Student: What is the target, and where does the nanobody sit on it?

Tutor: It is the large ribosomal subunit protein uL23 from Phycisphaeraceae, possibly just one domain of it. The site spans the N-terminal stretch, a helix end with the loop that follows, and the C-terminal tail. All structures and binding effects here come from computation rather than measurement.

Student: I'll number sequentially along each chain, with no antibody scheme.

The target is: MLDATQIIKRPIITEKTTWEAGSRNRYAFEIHKDATKPQVAASIAKLYGVRVESVATMNRKGEAKRNRYGTTTTPTVKRAIVQLHAEDSIDLY

The starting nanobody is: EVQLVESGGGLVQAGGSLRLSCVASGITLGYYPHAWYRQPPGNERDWVATINSKRTEYADSVKGRFTVSRDNAKNTLYLQMNSLEPEDTATYYCWDVRHRIWGQGTLVTVSS

A model of the two together, with the target as the first chain:
Amino acid sequence: MLDATQIIKRPIITEKTTWEAGSRNRYAFEIHKDATKPQVAASIAKLYGVRVESVATMNRKGEAKRNRYGTTTTPTVKRAIVQLHAEDSIDLY
Amino acid sequence: EVQLVESGGGLVQAGGSLRLSCVASGITLGYYPHAWYRQPPGNERDWVATINSKRTEYADSVKGRFTVSRDNAKNTLYLQMNSLEPEDTATYYCWDVRHRIWGQGTLVTVSS
């Protein structure tokens, strides 16, 4: 059984995600491939002590890599975008 | 090296109290979220409470009996456990979400 620490792998920190956190109260996370939206919501609430209003999940396709034997593909990465209650925030920095 | 060390566990009679400590080294707790979990014998690890910069959240089973606090001068997270019940028997762990580390755990046994 997956617990919150296994469902939420790490925050995704880029200029775009930082802007969205400050401007829209939306936070991006890499998540377990089998995680569902309700699991993500409950896990974020437990890990960060915040109220979650909505979750969107998406898969990011792996990138092709070349070597002298051919092409390999990196693993697919599952990502979640989490919208927090207006009164809550996560300090990721 | 980043490390969390729990202490304060022991044997206590039902209705009693204990205060657990989690001392951090190699990192500063600050106001970043930290959590307490517990693992009852033979069971999965359960969430107990999380403290962040604004508030503390508790599992329903411990609300009103347990209180989390943080002393940043001592870099220590605390769990005050009151009105202990035999069902609170577990190994208690602190969790650092930023570095994704567990402490080693401290055993709490509540006798009836």

What happens with E57→N and R100→N in the binder?

Tutor: E57, in CDR2, rests against the target's G49. R100, in CDR3, lies along target K9 and hydrogen bonds to the backbone of T5, I8 and K9. Predicted binding is sharply reduced, and no reliable pose emerges. Asparagine may be too short to replace arginine, though either substitution could be responsible.

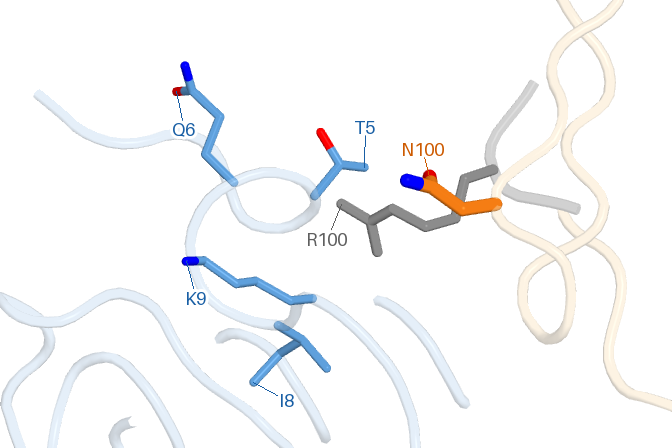
R100→N near target T5, Q6, I8 and K9, with the old side chain gray, the new one orange and target residues blue. Only one of the repeated predictions is pictured each time, with dashes for its possible hydrogen bonds; the text counts only contacts that most of the models share.

Student: What about T50→S, E57→H and R100→E?

Tutor: Besides those two positions, this alters CDR2's T50, which bonds to the backbone of target K46 and touches Y48 and G49. The variant falls far behind the start in the prediction, with no trustworthy placement. Glutamate cannot donate hydrogen bonds to backbone carbonyls as arginine can, which is one possible cause.

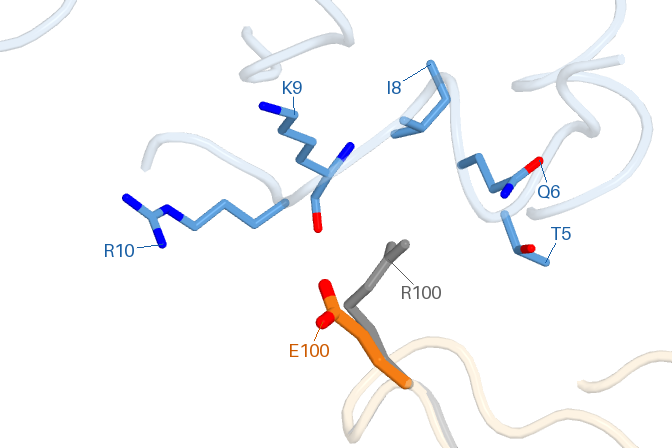
R100→E, laid onto the earlier pose, beside target T5, I8, K9 and R10.

Student: And W95→H alone?

Tutor: W95, in CDR3, sits against target T5 and L47. Predicted binding is essentially unchanged. Histidine keeps the T5 contact but loses L47, and binder R100 loses its bond to T5. A smaller ring seems tolerable here, but the start remains the running best.

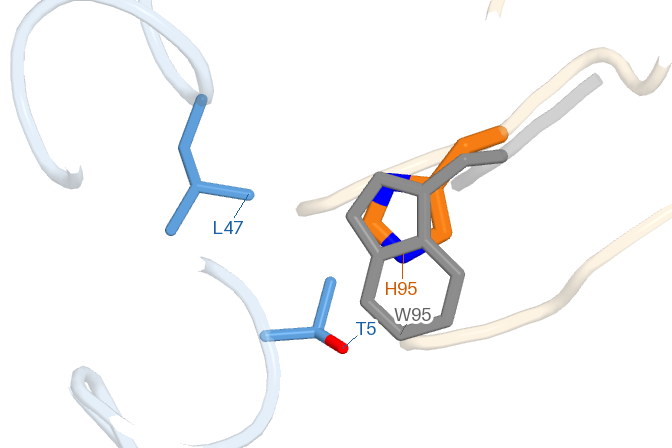
W95→H beside target T5 and L47.

Student: How does P33→G with R55→E fare?

Tutor: P33, in CDR1, nestles against target Y48. R55, in CDR2, bonds to the G49 backbone and forms a salt bridge with D88, despite the target's positive R51 nearby. Predicted affinity decreases steeply, leaving no dependable pose. Glutamate might repel D88, and glycine might loosen CDR1, but the effects cannot be separated.

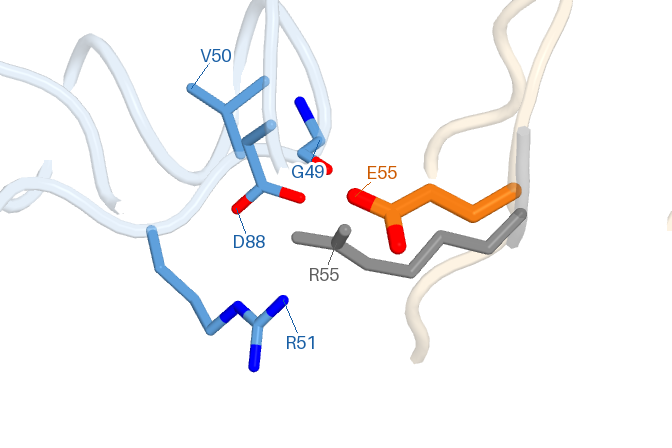
R55→E, laid onto the earlier pose, near target G49, R51 and D88.

Student: Suppose we take T50→Y and R100→W.

Tutor: Both original residues bond to target backbone, T50 at K46 and R100 at T5, I8 and K9. The pair is expected to hurt badly, and the complex has no convincing arrangement. Bulky rings may fit poorly where polar groups meet the main chain.

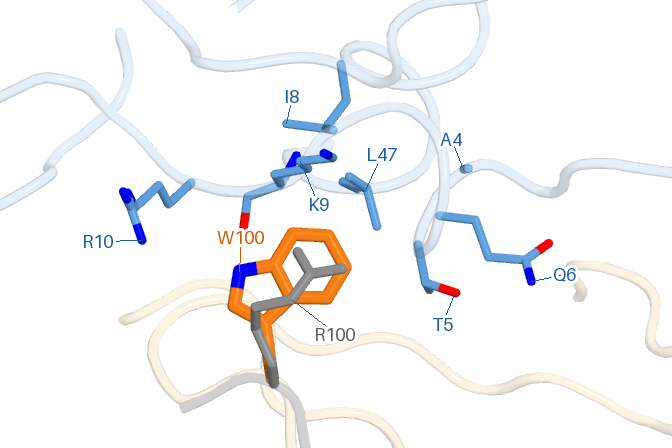
R100→W, laid onto the earlier pose, near target T5, I8, K9 and L47.

Student: What do Y32→Q and E57→L do?

Tutor: Y32, in CDR1, leans on target D91 and L92, while E57 touches G49. Predicted binding is improved, making this the running best. Q32 hydrogen bonds to D91, and L57 still meets G49. Binder R98 gains a bond to the Y93 backbone, T50 shifts its packing from Y48 and G49 to K46, and W47 loses its bond to the K46 backbone. An amide donor plausibly suits the acidic D91, though leucine may share the credit.

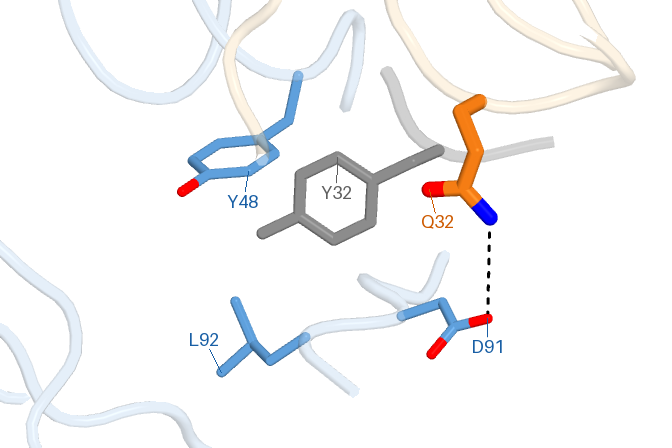
Y32→Q near target Y48, D91 and L92.

Student: With those two carried forward, what about P33→S?

Tutor: The proline lies against target Y48. On its own, this substitution greatly reduces predicted binding, and no credible pose remains. Proline probably supplies both a nonpolar surface for the tyrosine and a stiff loop backbone, and serine offers neither.

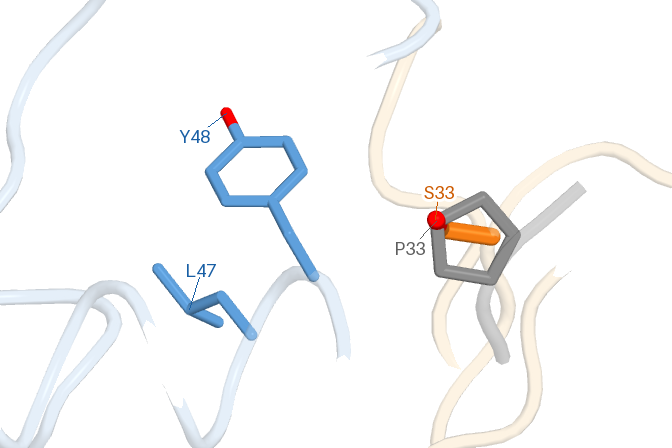
P33→S beside target L47 and Y48.

Student: How about Q32→H, R55→N and R98→Y?

Tutor: Q32 bonds to target D91, and R55 to G49 and D88. R98, in CDR3, pairs with D91's charge, touches Y93 and bonds to its backbone. This variant comes out far behind in the prediction, without a settled pose. Removing both salt bridges could explain that, although no one substitution is isolated.

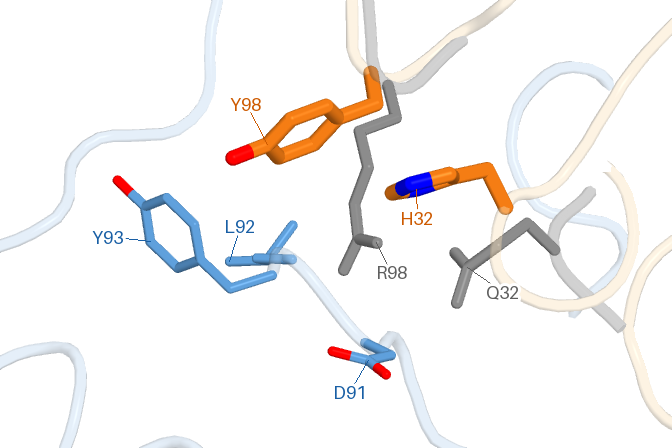
R98→Y and Q32→H near target D91, L92 and Y93.

Student: What if the only substitution is R55→L?

Tutor: That replaces the binder's link to the G49 backbone and D88. Predicted affinity decreases heavily, and the nanobody cannot be placed reliably. Leucine removes the like charge near target R51, but the polar bonds it gives up apparently matter more.

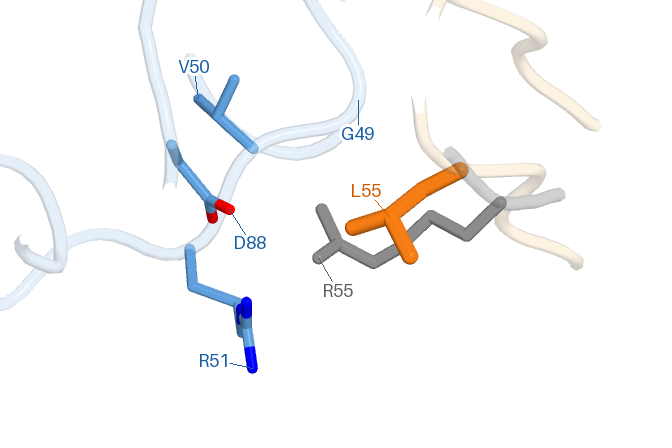
R55→L near target G49, R51 and D88.

Student: And R55→V?

Tutor: The same bonds to G49 and D88 are at stake. Valine is also expected to hurt severely, with no well-defined pose. Short and uncharged, it presumably cannot stand in for either interaction.

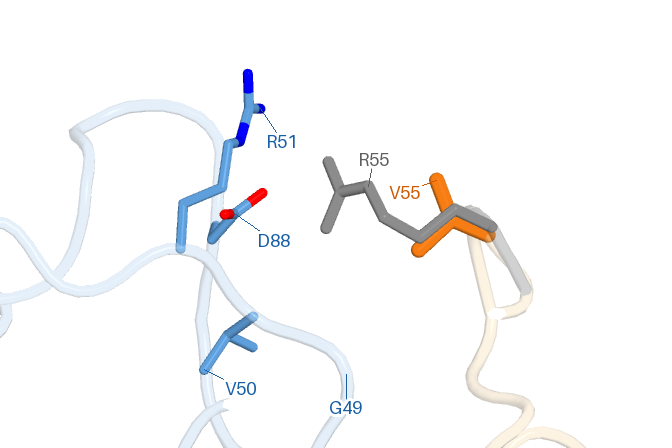
R55→V near target G49, R51 and D88.

Student: What comes of Y31→G with R100→G?

Tutor: Y31, in CDR1, has no lasting contact with the target, whereas R100 holds the backbone at T5, I8 and K9. Predicted binding is greatly reduced, and the placement becomes uncertain. Losing the arginine is the likelier cause, though two glycines could also make the loops too flexible.

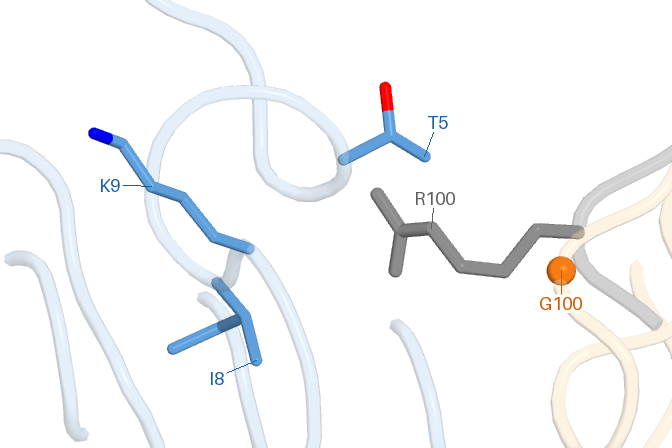
R100→G near target T5, I8 and K9.

Student: How does R98→I do by itself?

Tutor: R98 engages the target's tail at D91 and Y93. The prediction puts this variant far behind the running best and yields no reliable pose. Isoleucine's side chain has neither charge nor hydrogen bond donors, so it probably cannot hold this acidic end of the chain.

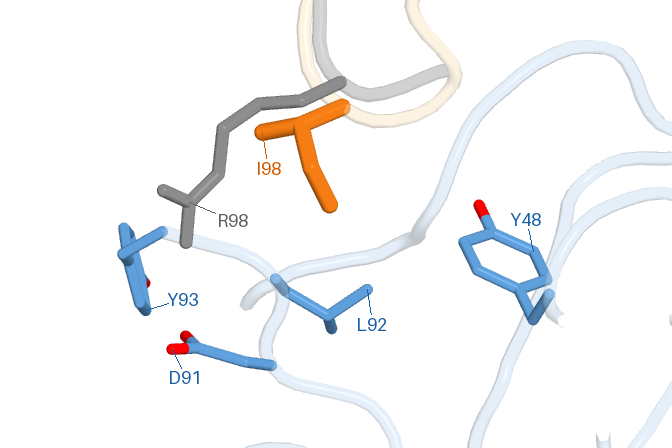
R98→I near target D91, L92 and Y93.

Student: What about R55→P?

Tutor: Again the arginine starts out bonded to target G49 and D88. Predicted affinity decreases markedly. Proline makes no persistent target contact. Binder W47 regains its K46 backbone bond and L57 touches A45, but N52 loses its bond to G49, Y37 leaves T5, and E44 leaves M1. The missing arginine bonds likely matter here too, and proline may also reshape CDR2.

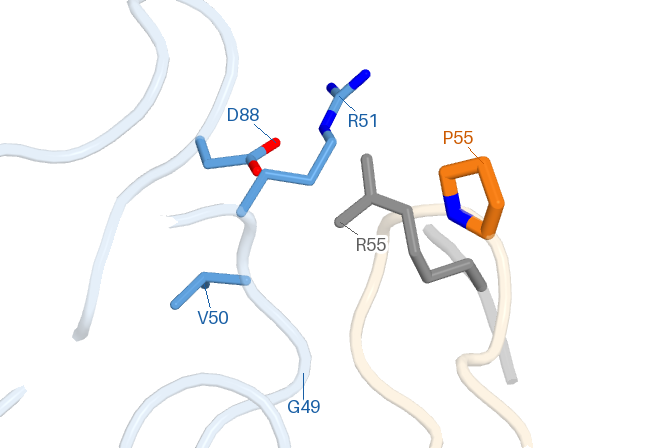
R55→P near target G49, R51 and D88.

Student: And P33→K together with R98→F?

Tutor: P33 meets target Y48, and R98 meets D91 and Y93. Together the substitutions are expected to hurt a great deal, and no believable pose is found. Each position has already proved sensitive alone, so both may contribute.

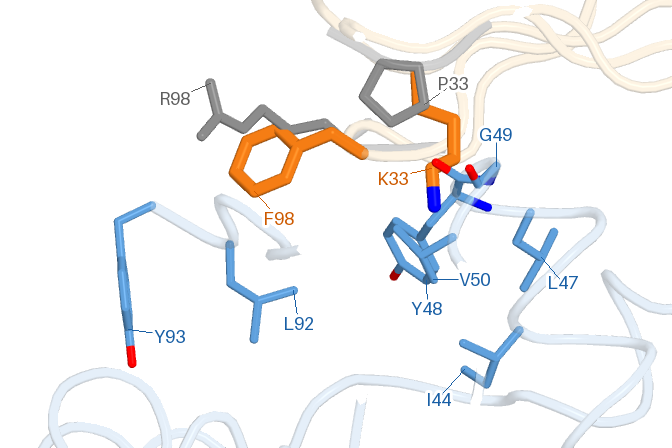
P33→K and R98→F, laid onto the earlier pose, near target L47, Y48, L92 and Y93.

Student: What happens with Y31→A, N52→S and K54→Y?

Tutor: Y31 has no stable target contact. In CDR2, N52 bonds to the backbone of target Y48 and G49, and K54 to that of E87. Predicted affinity increases, and this becomes the running best. Y54 lies against V50 and D88 and bonds to both the backbone and side chain of S89. S52 touches G49 and keeps that backbone bond, L57 leaves G49, and A31 stays clear of the target. Tyrosine's mix of ring and hydroxyl may drive the gain, but the substitutions arrive together.

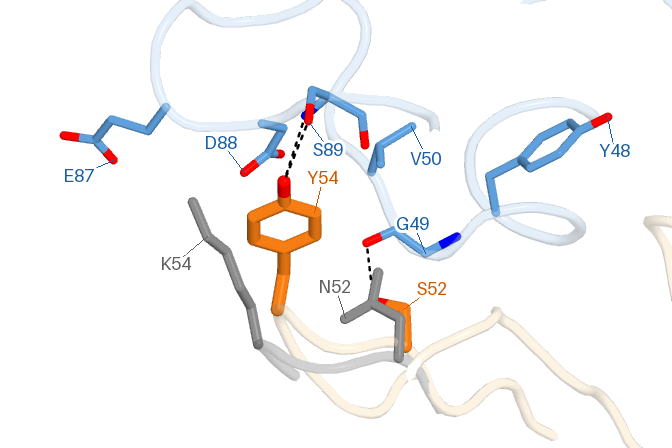
K54→Y and N52→S near target G49, V50, E87, D88 and S89.

Student: Keeping those, what does V97→T do?

Tutor: V97, in CDR3, is in contact with target L47 and Y48. Threonine comes out ahead in the prediction and joins the running best. It preserves both contacts and adds a hydrogen bond to the L47 backbone. Being shaped much like valine, it likely fits the same space while offering a hydroxyl to the helix end.

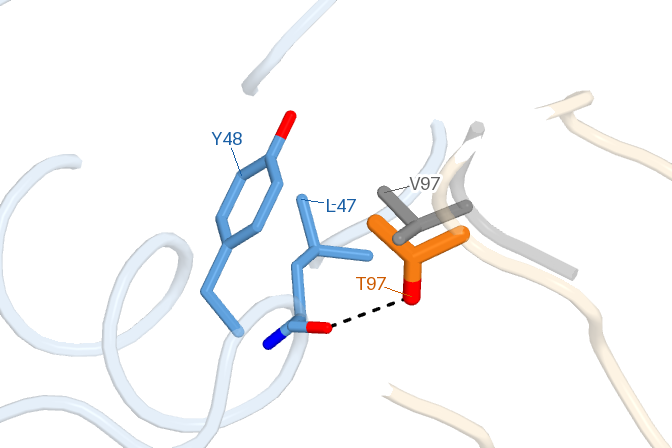
V97→T beside target L47 and Y48.

Student: How about Q32→H and Y54→K?

Tutor: Q32 bonds to target D91, and Y54 engages V50, D88 and S89. Predicted binding is reduced. H32 only grazes Y93, and K54 goes back to bonding with the E87 backbone. Binder S52 loses its hold on G49, which R55 now rests against. This is consistent with glutamine and tyrosine being useful, without showing which matters more.

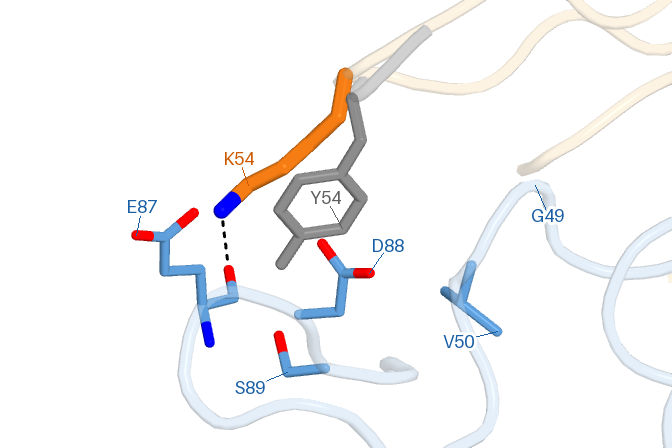
Y54→K near target V50, E87, D88 and S89.

Student: And P33→K, R98→L and R100→H?

Tutor: P33 touches target Y48, R98 at this stage bonds just to the Y93 backbone, and R100 bonds at T5, I8 and K9. Predicted affinity decreases drastically, with no secure pose. Both arginines' backbone bonds and the proline's packing are probably lost at once.

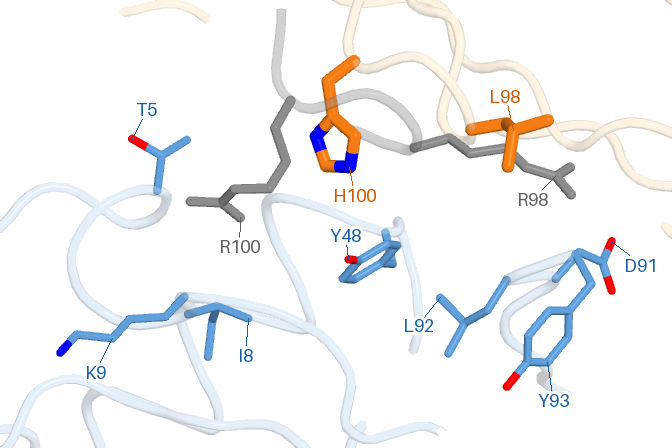
R100→H and R98→L near target T5, I8, K9, D91 and Y93.

Student: Which design is best overall?

Tutor: The one carrying Y31→A, Y32→Q, N52→S, K54→Y, E57→L and V97→T. Its predicted binding is far better than the start's, and its interface is modelled with confidence.

Its sequence is: EVQLVESGGGLVQAGGSLRLSCVASGITLGAQPHAWYRQPPGNERDWVATISSYRTLYADSVKGRFTVSRDNAKNTLYLQMNSLEPEDTATYYCWDTRHRIWGQGTLVTVSS

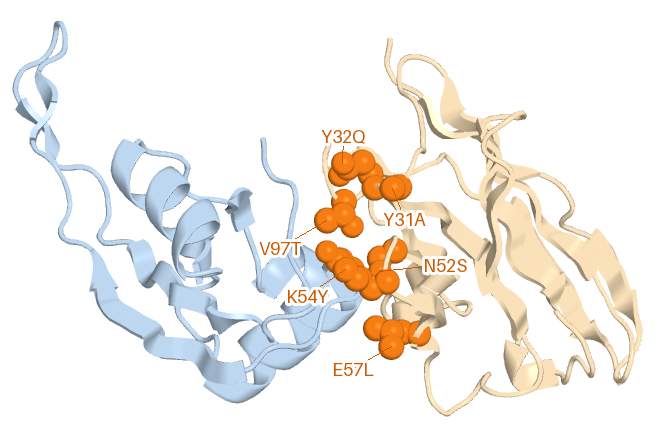
The final complex, with the target pale blue, the binder pale orange and side chains that differ from the start as orange spheres.

Student: So what does this target want from a binder?

Tutor: The predictions favor side chains that hydrogen bond to its exposed backbone. They favor arginine at binder position 55, for target G49 and D88, and at 98, for the tail at Y93. Arginine at 100, facing T5, I8 and K9, looks important too, though it is only ever replaced alongside other residues.

Around the target's helix end, they favor proline at 33 against Y48 and threonine at 97 for the L47 backbone, with T50 retained at K46. Glutamine at 32 for D91, serine at 52 for G49 and tyrosine at 54 for V50, D88 and S89 are supported only in combinations. Position 95 accepts tryptophan or histidine against T5.

The predictions argue against trading the arginines for nonpolar, shorter or acidic residues, and against giving up the proline at 33.